The target is the U6 snRNA-associated Sm-like protein LSm4 from Basidiomycota, possibly a single domain of it. The binding site spans several strands and a loop between two of them. The binder is a nanobody, numbered sequentially rather than by an antibody scheme.

Target sequence: MTVLTLIEERGRAQLVELKNGETFNGHLVACDNFMNLTIKEVYQTSADGERFWKLPEAYIRGNNIKYIRVAEQ

Starting nanobody: QVKLQESGGGLVQPGESLTLSCAVSVRDFSAYRLGWYRQAPGKQREMVASITLFGVTYYLDSVKGRFTVSRDNTKNTVKLQMNSLKPEDTAIYYCNAKTLRDGEQVDYWGQGTQVTVSS

Structure prediction before any mutation:
């Protein structure tokens, strides 16, 4: 996943999985050259999938990201 | 009042398949996370599979590739397809629904359905 690909996905629902296994599902607002992401309307899920929280937004450091994909509707 | 009703449990031979189904009586089913837990005698209950509002799935490592969770938002059901069943899959399987109320997670549970895989 490149920065240019993420710029094209702004406004779309994204699933971000971190290296620690947590996931964030929300709408990508911003992405910088280091893959740092700002995501809105976020559902954060614990690594085991048992706990979740809703956040108005989240900032995710690129070096913590395992992968990103567009969440299916 | 939230009600969960499981079905599809039974006795099967190793290598066979079962489909569990759970009917969830709620007004806003699409706002729930759905899942399946199981508990064998003498063991702690464990999450087997779950599916989020967005269709993202989570699985216990020992069932990955064999079990598939799915949801049908028009029928208010969540299903667990269990393939290649093994004796160690023997347990009571519970349907679980999770939502947020005032920012706090709330869990609802079914009564459970027995799955027995003979040895």
């Amino acid at each position: 996943m490149t920065v240019l690909t993420l710029i094209e996905e702004r406004g779309r629902a994204q699933l971000v999985e971190l290296k620690n296994g947590e996931t964030f599902n929300g709408h990508l607002v911003a992405c910088d050259n280091f893959m740092n992401l700002t995501i809105k309307e976020v559902y954060q899920t614990s690594a085991d999938g048992e706990r979740f929280w809703k956040l108005p937004e989240a900032y995710i450091r690129g070096n913590n990201i395992k992968y990103i994909r567009v969440a299916e509707q | 009042q939230v009600k969960l009703q499981e079905s599809g449990g039974g006795l099967v031979q190793p290598g066979e398949s079962l489909t569990l189904s759970c009917a969830v009586s709620v007004r806003d089913f699409s706002a729930y996370r759905l899942g399946w837990y199981r508990q064998a005698p003498g063991k702690q209950r464990e999450m087997v599979a779950s599916i989020t509002l967005f269709g993202v799935t989570y699985y216990l490592d020992s069932v990955k590739g064999r079990f598939t969770v799915s949801r049908d938002n028009t029928k208010n059901t969540v299903k667990l397809q269990m393939n290649s069943l093994k004796p160690e899959d023997t347990a009571i399987y519970y349907c679980n629904a999770k939502t947020l109320r005032d920012g706090e997670q709330v869990d609802y549970w079914g009564q459970g359905t027995q799955v027995t895989v003979s040895s």

On the target, the strands supply Leu15, Thr23, Asn25, Tyr43, Thr45, Phe52, Trp53 and Lys54, and the loop runs from Ser46 to Arg51. Every structure and outcome here is computed, so statements about binding are predictions, not measurements. Each round alters the working design, the best so far, and is compared with it. Substitutions are always in the binder and are kept only where stated.

## Round 1

Problem: Binder Tyr58, in CDR2, hydrogen-bonds to target Thr23 and rests on Thr45 and Gly49. Binder Leu100, in CDR3, lies against target Phe52 and Lys54. What happens with methionine in place of Tyr58 and valine in place of Leu100?

Solution: The calculation strongly disfavors the pair and finds no reliable binding arrangement. The lost hydroxyl or the shorter side chain at 100 could be responsible.

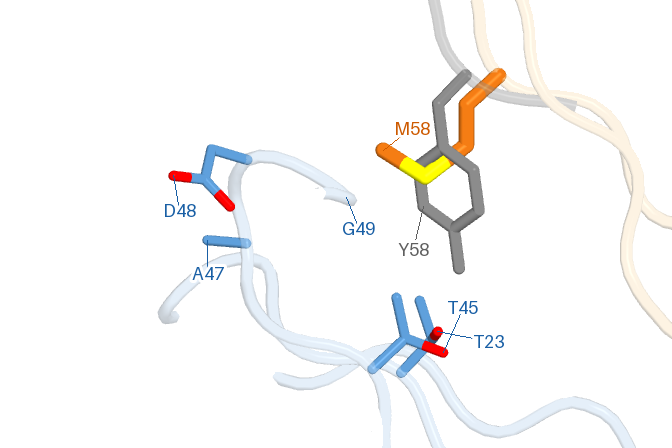
Methionine in place of Tyr58 near target Thr23, Thr45 and Gly49, with the old side chain gray, the new one orange and target residues blue. Dashes in these pictures mark polar contacts in a single prediction; a bond that most other predictions lack is treated as absent in the text.

## Round 2

Problem: Binder Leu53, in CDR2, touches target Tyr43. How does proline fare in its place?

Solution: It comes out ahead in the prediction and joins the working design. Proline makes no consistent target contact, so contacts do not explain the gain; it may stiffen CDR2 in a useful shape.

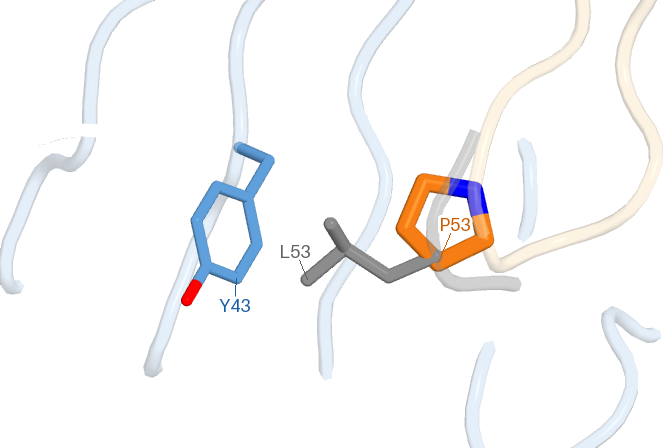
Proline in place of Leu53, with target Tyr43.

## Round 3

Problem: Binder Gln105, in CDR3, hydrogen-bonds to the backbone of target Glu50 and Phe52 and leans on Arg51 and Phe52. What does threonine in its place do?

Solution: Predicted binding is far weaker, and the complex cannot be modelled with confidence. Threonine is probably too short to make the bonds that glutamine's amide offers.

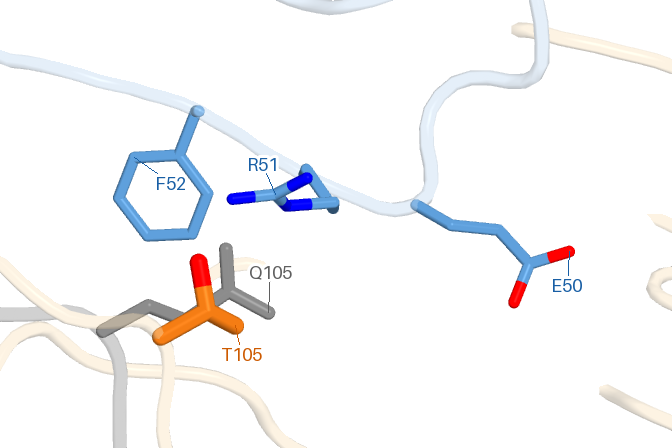
Threonine in place of Gln105, with target Glu50, Arg51 and Phe52.

## Round 4

Problem: Binder Leu100 sits against target Phe52 and Lys54. What follows from lysine in its place?

Solution: The variant scores far below the working design, with no dependable placement on the target. A positive charge likely suits neither the aromatic surface nor the nearby target lysine.

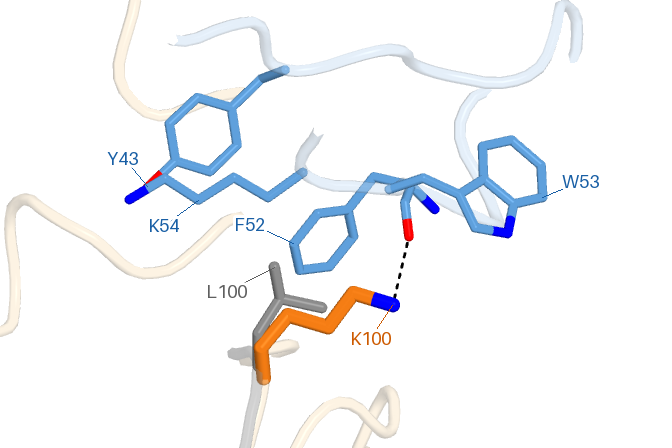
Lysine in place of Leu100, with target Tyr43, Phe52, Trp53 and Lys54.

## Round 5

Problem: Binder Arg33, in CDR1, hydrogen-bonds to target Thr45 and touches Phe52, which binder Thr99 in CDR3 only grazes. What about methionine in place of Arg33 and valine in place of Thr99?

Solution: The calculation favors the pair, and both are kept. Met33 lies along target Glu50, Arg51 and Phe52, while Val99 stays peripheral. Binder Ser50 gains a bond to target Gly49, and binder Pro53 and Leu100 reach target Phe52 and Trp53 respectively, though binder Lys98 and Gln105 lose some packing. A closer nonpolar fit is plausible, but neither substitution can be credited alone.

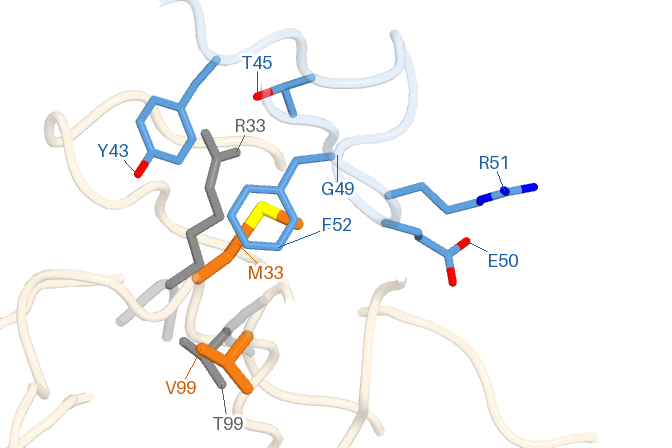
Methionine in place of Arg33 and valine in place of Thr99, with target Thr45, Glu50, Arg51 and Phe52.

## Round 6

Problem: Binder Phe54, in CDR2, covers target Asn25 and Tyr43. Binder Tyr58 bonds to target Thr23 and spans Thr45 and Ala47 to Gly49. How do asparagine in place of Phe54 and valine in place of Tyr58 compare?

Solution: They come out behind in the prediction. Asn54 keeps both neighbors and adds a hydrogen bond to target Asn25, but Val58 reaches only target Gly49. The new bond apparently cannot repay the loss of two rings.

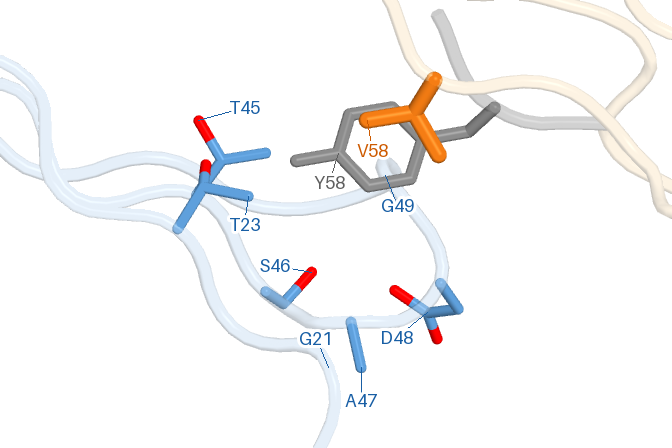
Valine in place of Tyr58, with target Thr23, Thr45 and Ser46 to Gly49.

## Round 7

Problem: Binder Phe54 contacts target Asn25 and Tyr43, while binder Leu100 now contacts target Tyr43, Phe52, Trp53 and Lys54. What results from serine in place of Phe54 and phenylalanine in place of Leu100?

Solution: Predicted binding is much weaker. Ser54 bonds to target Glu17 and touches Lys66 and Tyr67, while Phe100 takes over target Asn25 and Tyr43. The binder seems to have shifted away from its original fit, through either change or both.

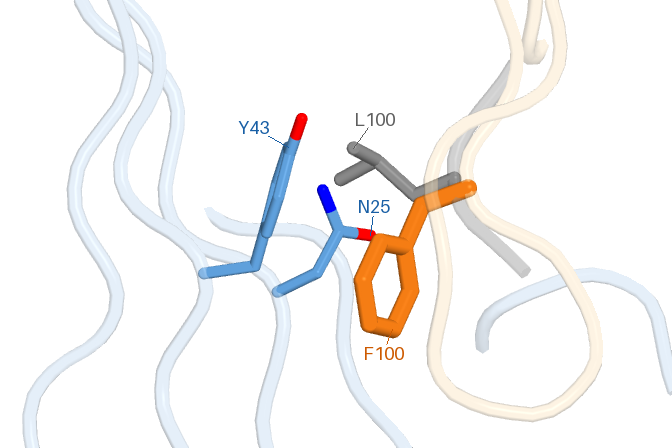
Phenylalanine in place of Leu100, with target Asn25 and Tyr43 and the old binder overlaid on the new pose.

## Round 8

Problem: Binder Arg101, in CDR3, has no lasting contact with the target. Does glutamate in its place matter?

Solution: The prediction is essentially unchanged, and Arg101 stays. Glutamate makes no regular contact either, which probably explains why reversing the charge is tolerated.

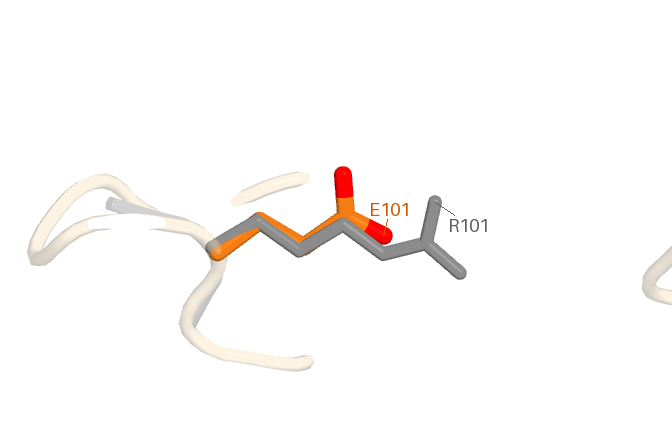
Glutamate in place of Arg101, with no target residue near enough to draw.

## Round 9

Problem: Binder Ser50, in CDR2, bonds to the backbone of target Gly49, and binder Leu100 meets target Tyr43 and Phe52 to Lys54. How do arginine in place of Ser50 and valine in place of Leu100 fare?

Solution: The pair is heavily disfavored by the calculation. Arg50 bonds to the backbone of target Asp48 and Gly49, and both it and binder Lys98 form salt bridges with target Glu50. However, binder Met33 and Met47 lose that glutamate, and Val100 keeps only target Phe52 and Trp53. Lost packing may outweigh the charge pairs.

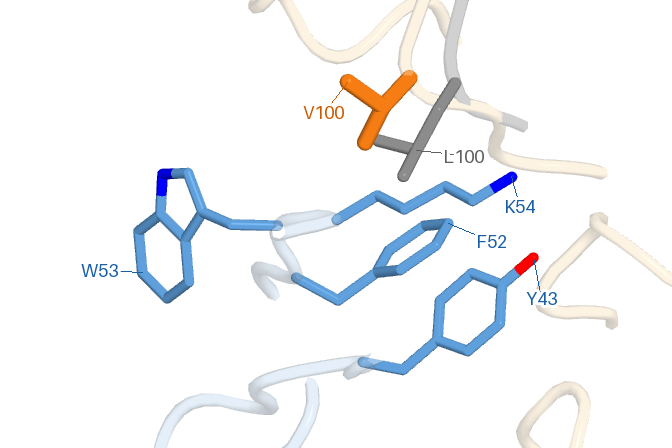
Valine in place of Leu100, with target Tyr43, Phe52, Trp53 and Lys54.

## Round 10

Problem: Binder Val99 just brushes target Phe52. What does isoleucine in its place do?

Solution: It scores about level with the working design, so valine remains. Isoleucine is equally marginal to target Phe52, suggesting that the extra carbon finds little to touch.

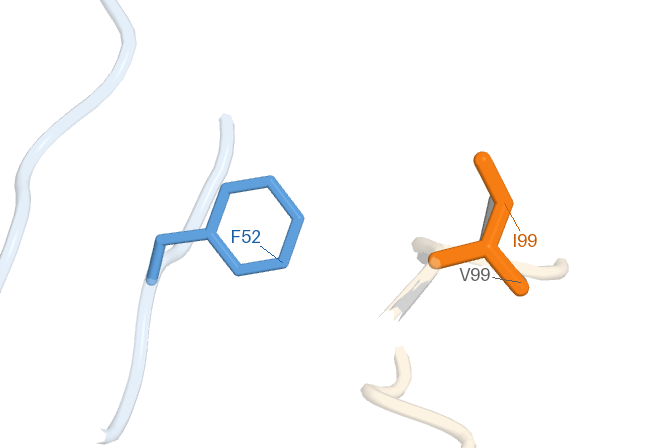
Isoleucine in place of Val99, with target Phe52.

## Round 11

Problem: Binder Ser50 hydrogen-bonds to the backbone of target Gly49. What happens with aspartate in its place?

Solution: The variant falls far behind in the prediction. Asp50 loses the bond and only skims target Gly49 and Glu50, and binder Met33 leaves Glu50 too. The acidic target loop likely repels another carboxylate.

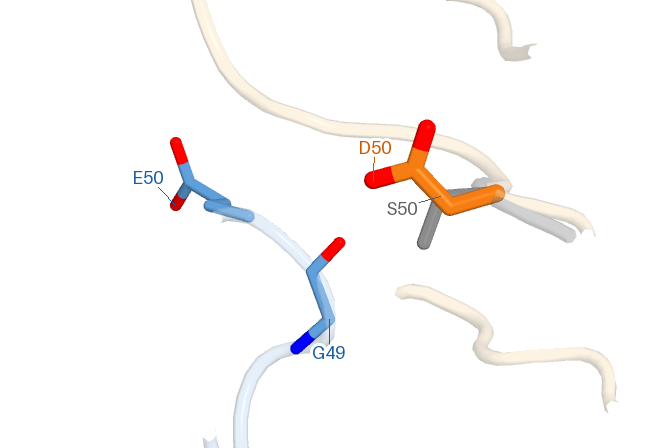
Aspartate in place of Ser50, with target Gly49 and Glu50.

## Round 12

Problem: Binder Leu100 rests on target Tyr43, Phe52, Trp53 and Lys54. How does arginine in its place compare?

Solution: Predicted binding weakens sharply. Arg100 bonds to the backbone of target Phe52 but packs against Trp53 alone and approaches the like-charged Arg51. Repulsion and reduced packing probably both contribute.

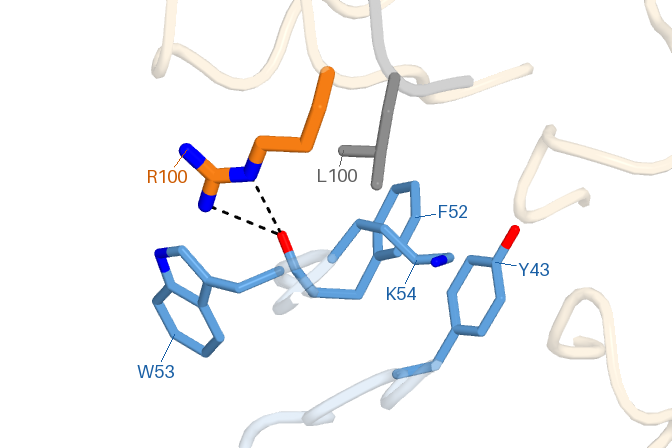
Arginine in place of Leu100, with target Tyr43, Phe52, Trp53 and Lys54.

## Round 13

Problem: What does glycine in place of Leu100 do, removing the side chain that meets those same four target residues?

Solution: It scores below the working design, though less severely than lysine or arginine did. Gly100 forms backbone-to-backbone hydrogen bonds with target Phe52 and Lys54, perhaps partly offsetting the missing side chain. Binder Tyr37 and Met33 lose their hold on target Glu50.

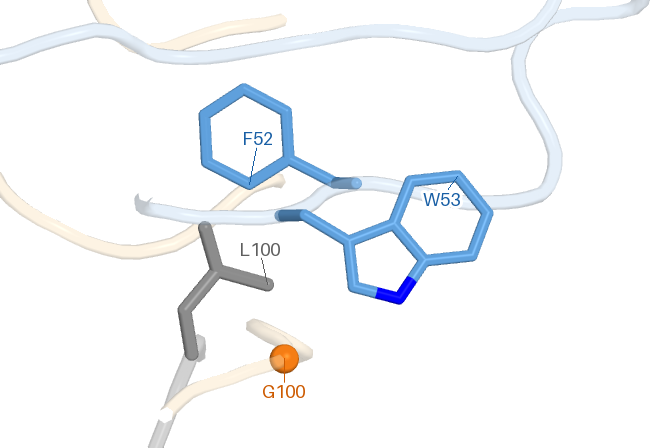
Glycine in place of Leu100, with target Phe52 and Trp53 and the old binder overlaid on the new pose.

## Round 14

Problem: Binder Val56, in CDR2, touches target Leu15, and binder Lys98, in CDR3, lies against target Glu50. What follows from isoleucine in place of Val56 and arginine in place of Lys98?

Solution: The calculation strongly disfavors them. Both keep their partners, and Arg98 adds a bond to the backbone of target Glu50, but binder Met33 loses target Glu50 and Arg51. Arginine's bulk may disturb the fit, although isoleucine cannot be cleared.

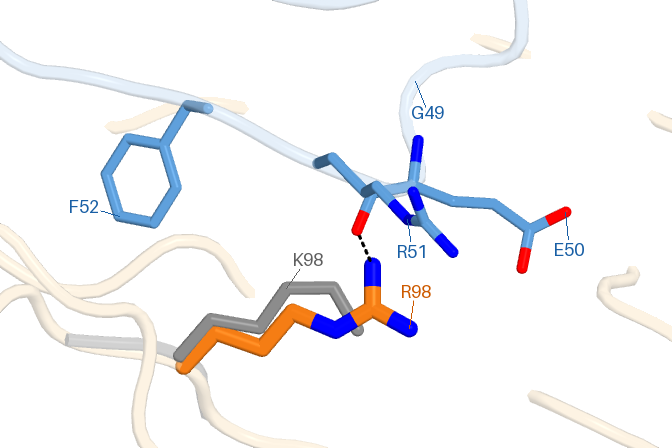
Arginine in place of Lys98, with target Gly49 to Phe52.

## Round 15

Problem: Binder Lys98 runs alongside target Glu50. How does asparagine fare in its place?

Solution: Predicted binding is far weaker. Asn98 hardly reaches target Glu50 or Phe52, and binder Pro53 and Gln105 stop packing against Phe52. Lysine's particular length and shape, perhaps with its charge, appear to matter.

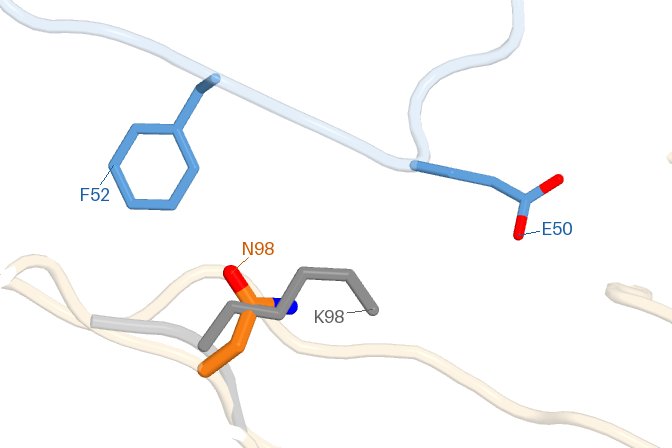
Asparagine in place of Lys98, with target Glu50 and Phe52.

## Round 16

Problem: Binder Ser50 bonds to target Gly49, and binder Val56 touches target Leu15. What about leucine in place of Ser50 and glutamate in place of Val56?

Solution: The prediction is roughly even, and neither is kept. Leu50 rests on target Gly49 and Glu50, while Glu56 retains target Leu15 and bonds to Thr23 and Asn25. Binder Tyr58 loses its bond to target Thr23, and binder Met33 moves off target Glu50 and Arg51. Gains and losses may cancel.

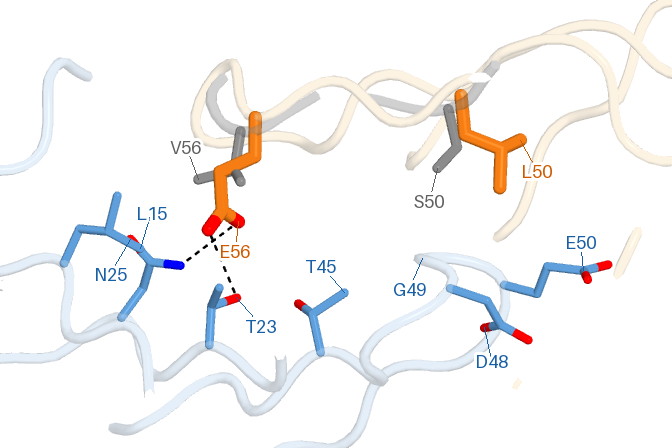
Glutamate in place of Val56 and leucine in place of Ser50, with target Leu15, Thr23, Asn25, Gly49 and Glu50.

## Round 17

Problem: Binder Tyr58 links target Thr23 to the Ala47 to Gly49 stretch, and binder Leu100 covers target Tyr43 and Phe52 to Lys54. How do leucine in place of Tyr58 and isoleucine in place of Leu100 compare?

Solution: They score far below the working design. Leu58 loses the hydrogen bond and only grazes the target loop, and Ile100 retains just target Phe52. Nonpolar character alone seems insufficient without the matching shape.

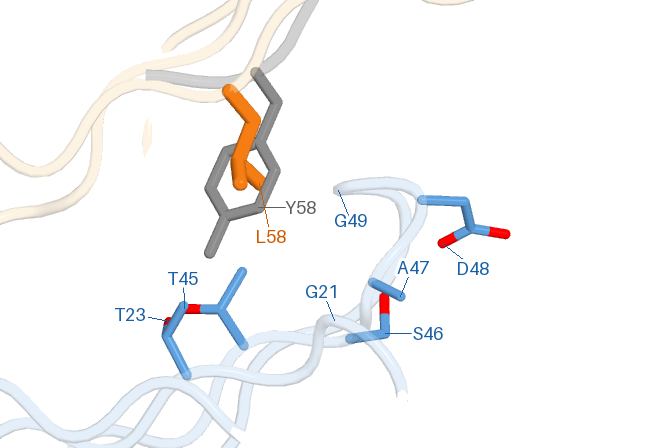
Leucine in place of Tyr58, with target Thr23, Thr45 and Ser46 to Gly49.

## Round 18

Problem: Binder Lys98 contacts target Glu50, and binder Val99 skims target Phe52. What results from arginine in place of Lys98 and leucine in place of Val99?

Solution: The pair comes out far behind in the prediction, with no trustworthy model of the complex. Arginine is suspect because it also featured in round 14, but it is never tested alone.

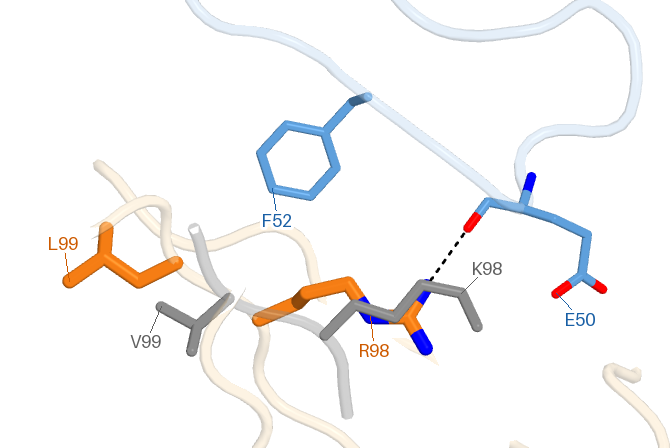
Arginine in place of Lys98 and leucine in place of Val99, with target Glu50 and Phe52.

## Round 19

Problem: Binder Thr52, in CDR2, scarcely reaches target Thr45. What does asparagine in its place do?

Solution: Predicted binding is stronger, and the substitution is kept. Asn52 hydrogen-bonds to target Asn25 and Thr45, and binder Met33 gains Thr45 too, while binder Tyr58 lets go of target Asp48. The longer amide probably bridges polar groups that threonine could not.

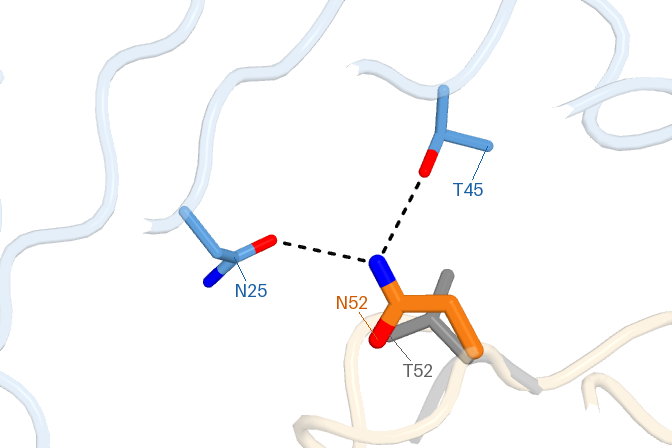
Asparagine in place of Thr52, with target Asn25 and Thr45.

## What this target wants

The best design carries Met33, Asn52, Pro53 and Val99. It scores far above the starting nanobody, with a confidently predicted interface.

Final nanobody: QVKLQESGGGLVQPGESLTLSCAVSVRDFSAYMLGWYRQAPGKQREMVASINPFGVTYYLDSVKGRFTVSRDNTKNTVKLQMNSLKPEDTAIYYCNAKVLRDGEQVDYWGQGTQVTVSS

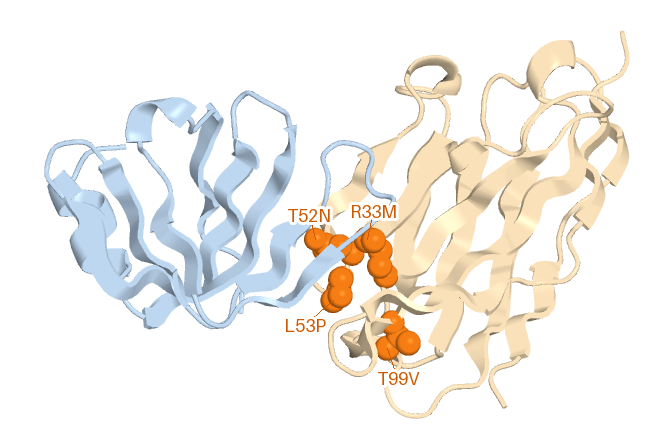
The final complex, with the target pale blue, the binder pale orange and side chains that differ from the start as orange spheres.

The predictions favor nonpolar cover around target Phe52, supplied by binder Met33, Pro53 and Leu100. Leucine at 100, which also meets target Trp53 and Lys54, outperforms every variant lacking it. Binder Gln105 provides a long amide for the target backbone, while binder Lys98 and the framework residues Tyr37 and Met47 surround target Glu50.

Along CDR2, the predictions favor serine at 50 for the backbone of target Gly49 and asparagine at 52 for target Asn25 and Thr45. Binder Phe54 covers target Tyr43, and binder Tyr58 bonds to target Thr23; both rings seem worth keeping, though they are only replaced in paired substitutions. Binder positions 99 and 101 show some tolerance.

The calculations argue against positive charge at binder position 100, aspartate at 50, shorter side chains at 98 or 105, and probably arginine at 98. They tend to favor new hydrogen bonds only when the surrounding packing survives.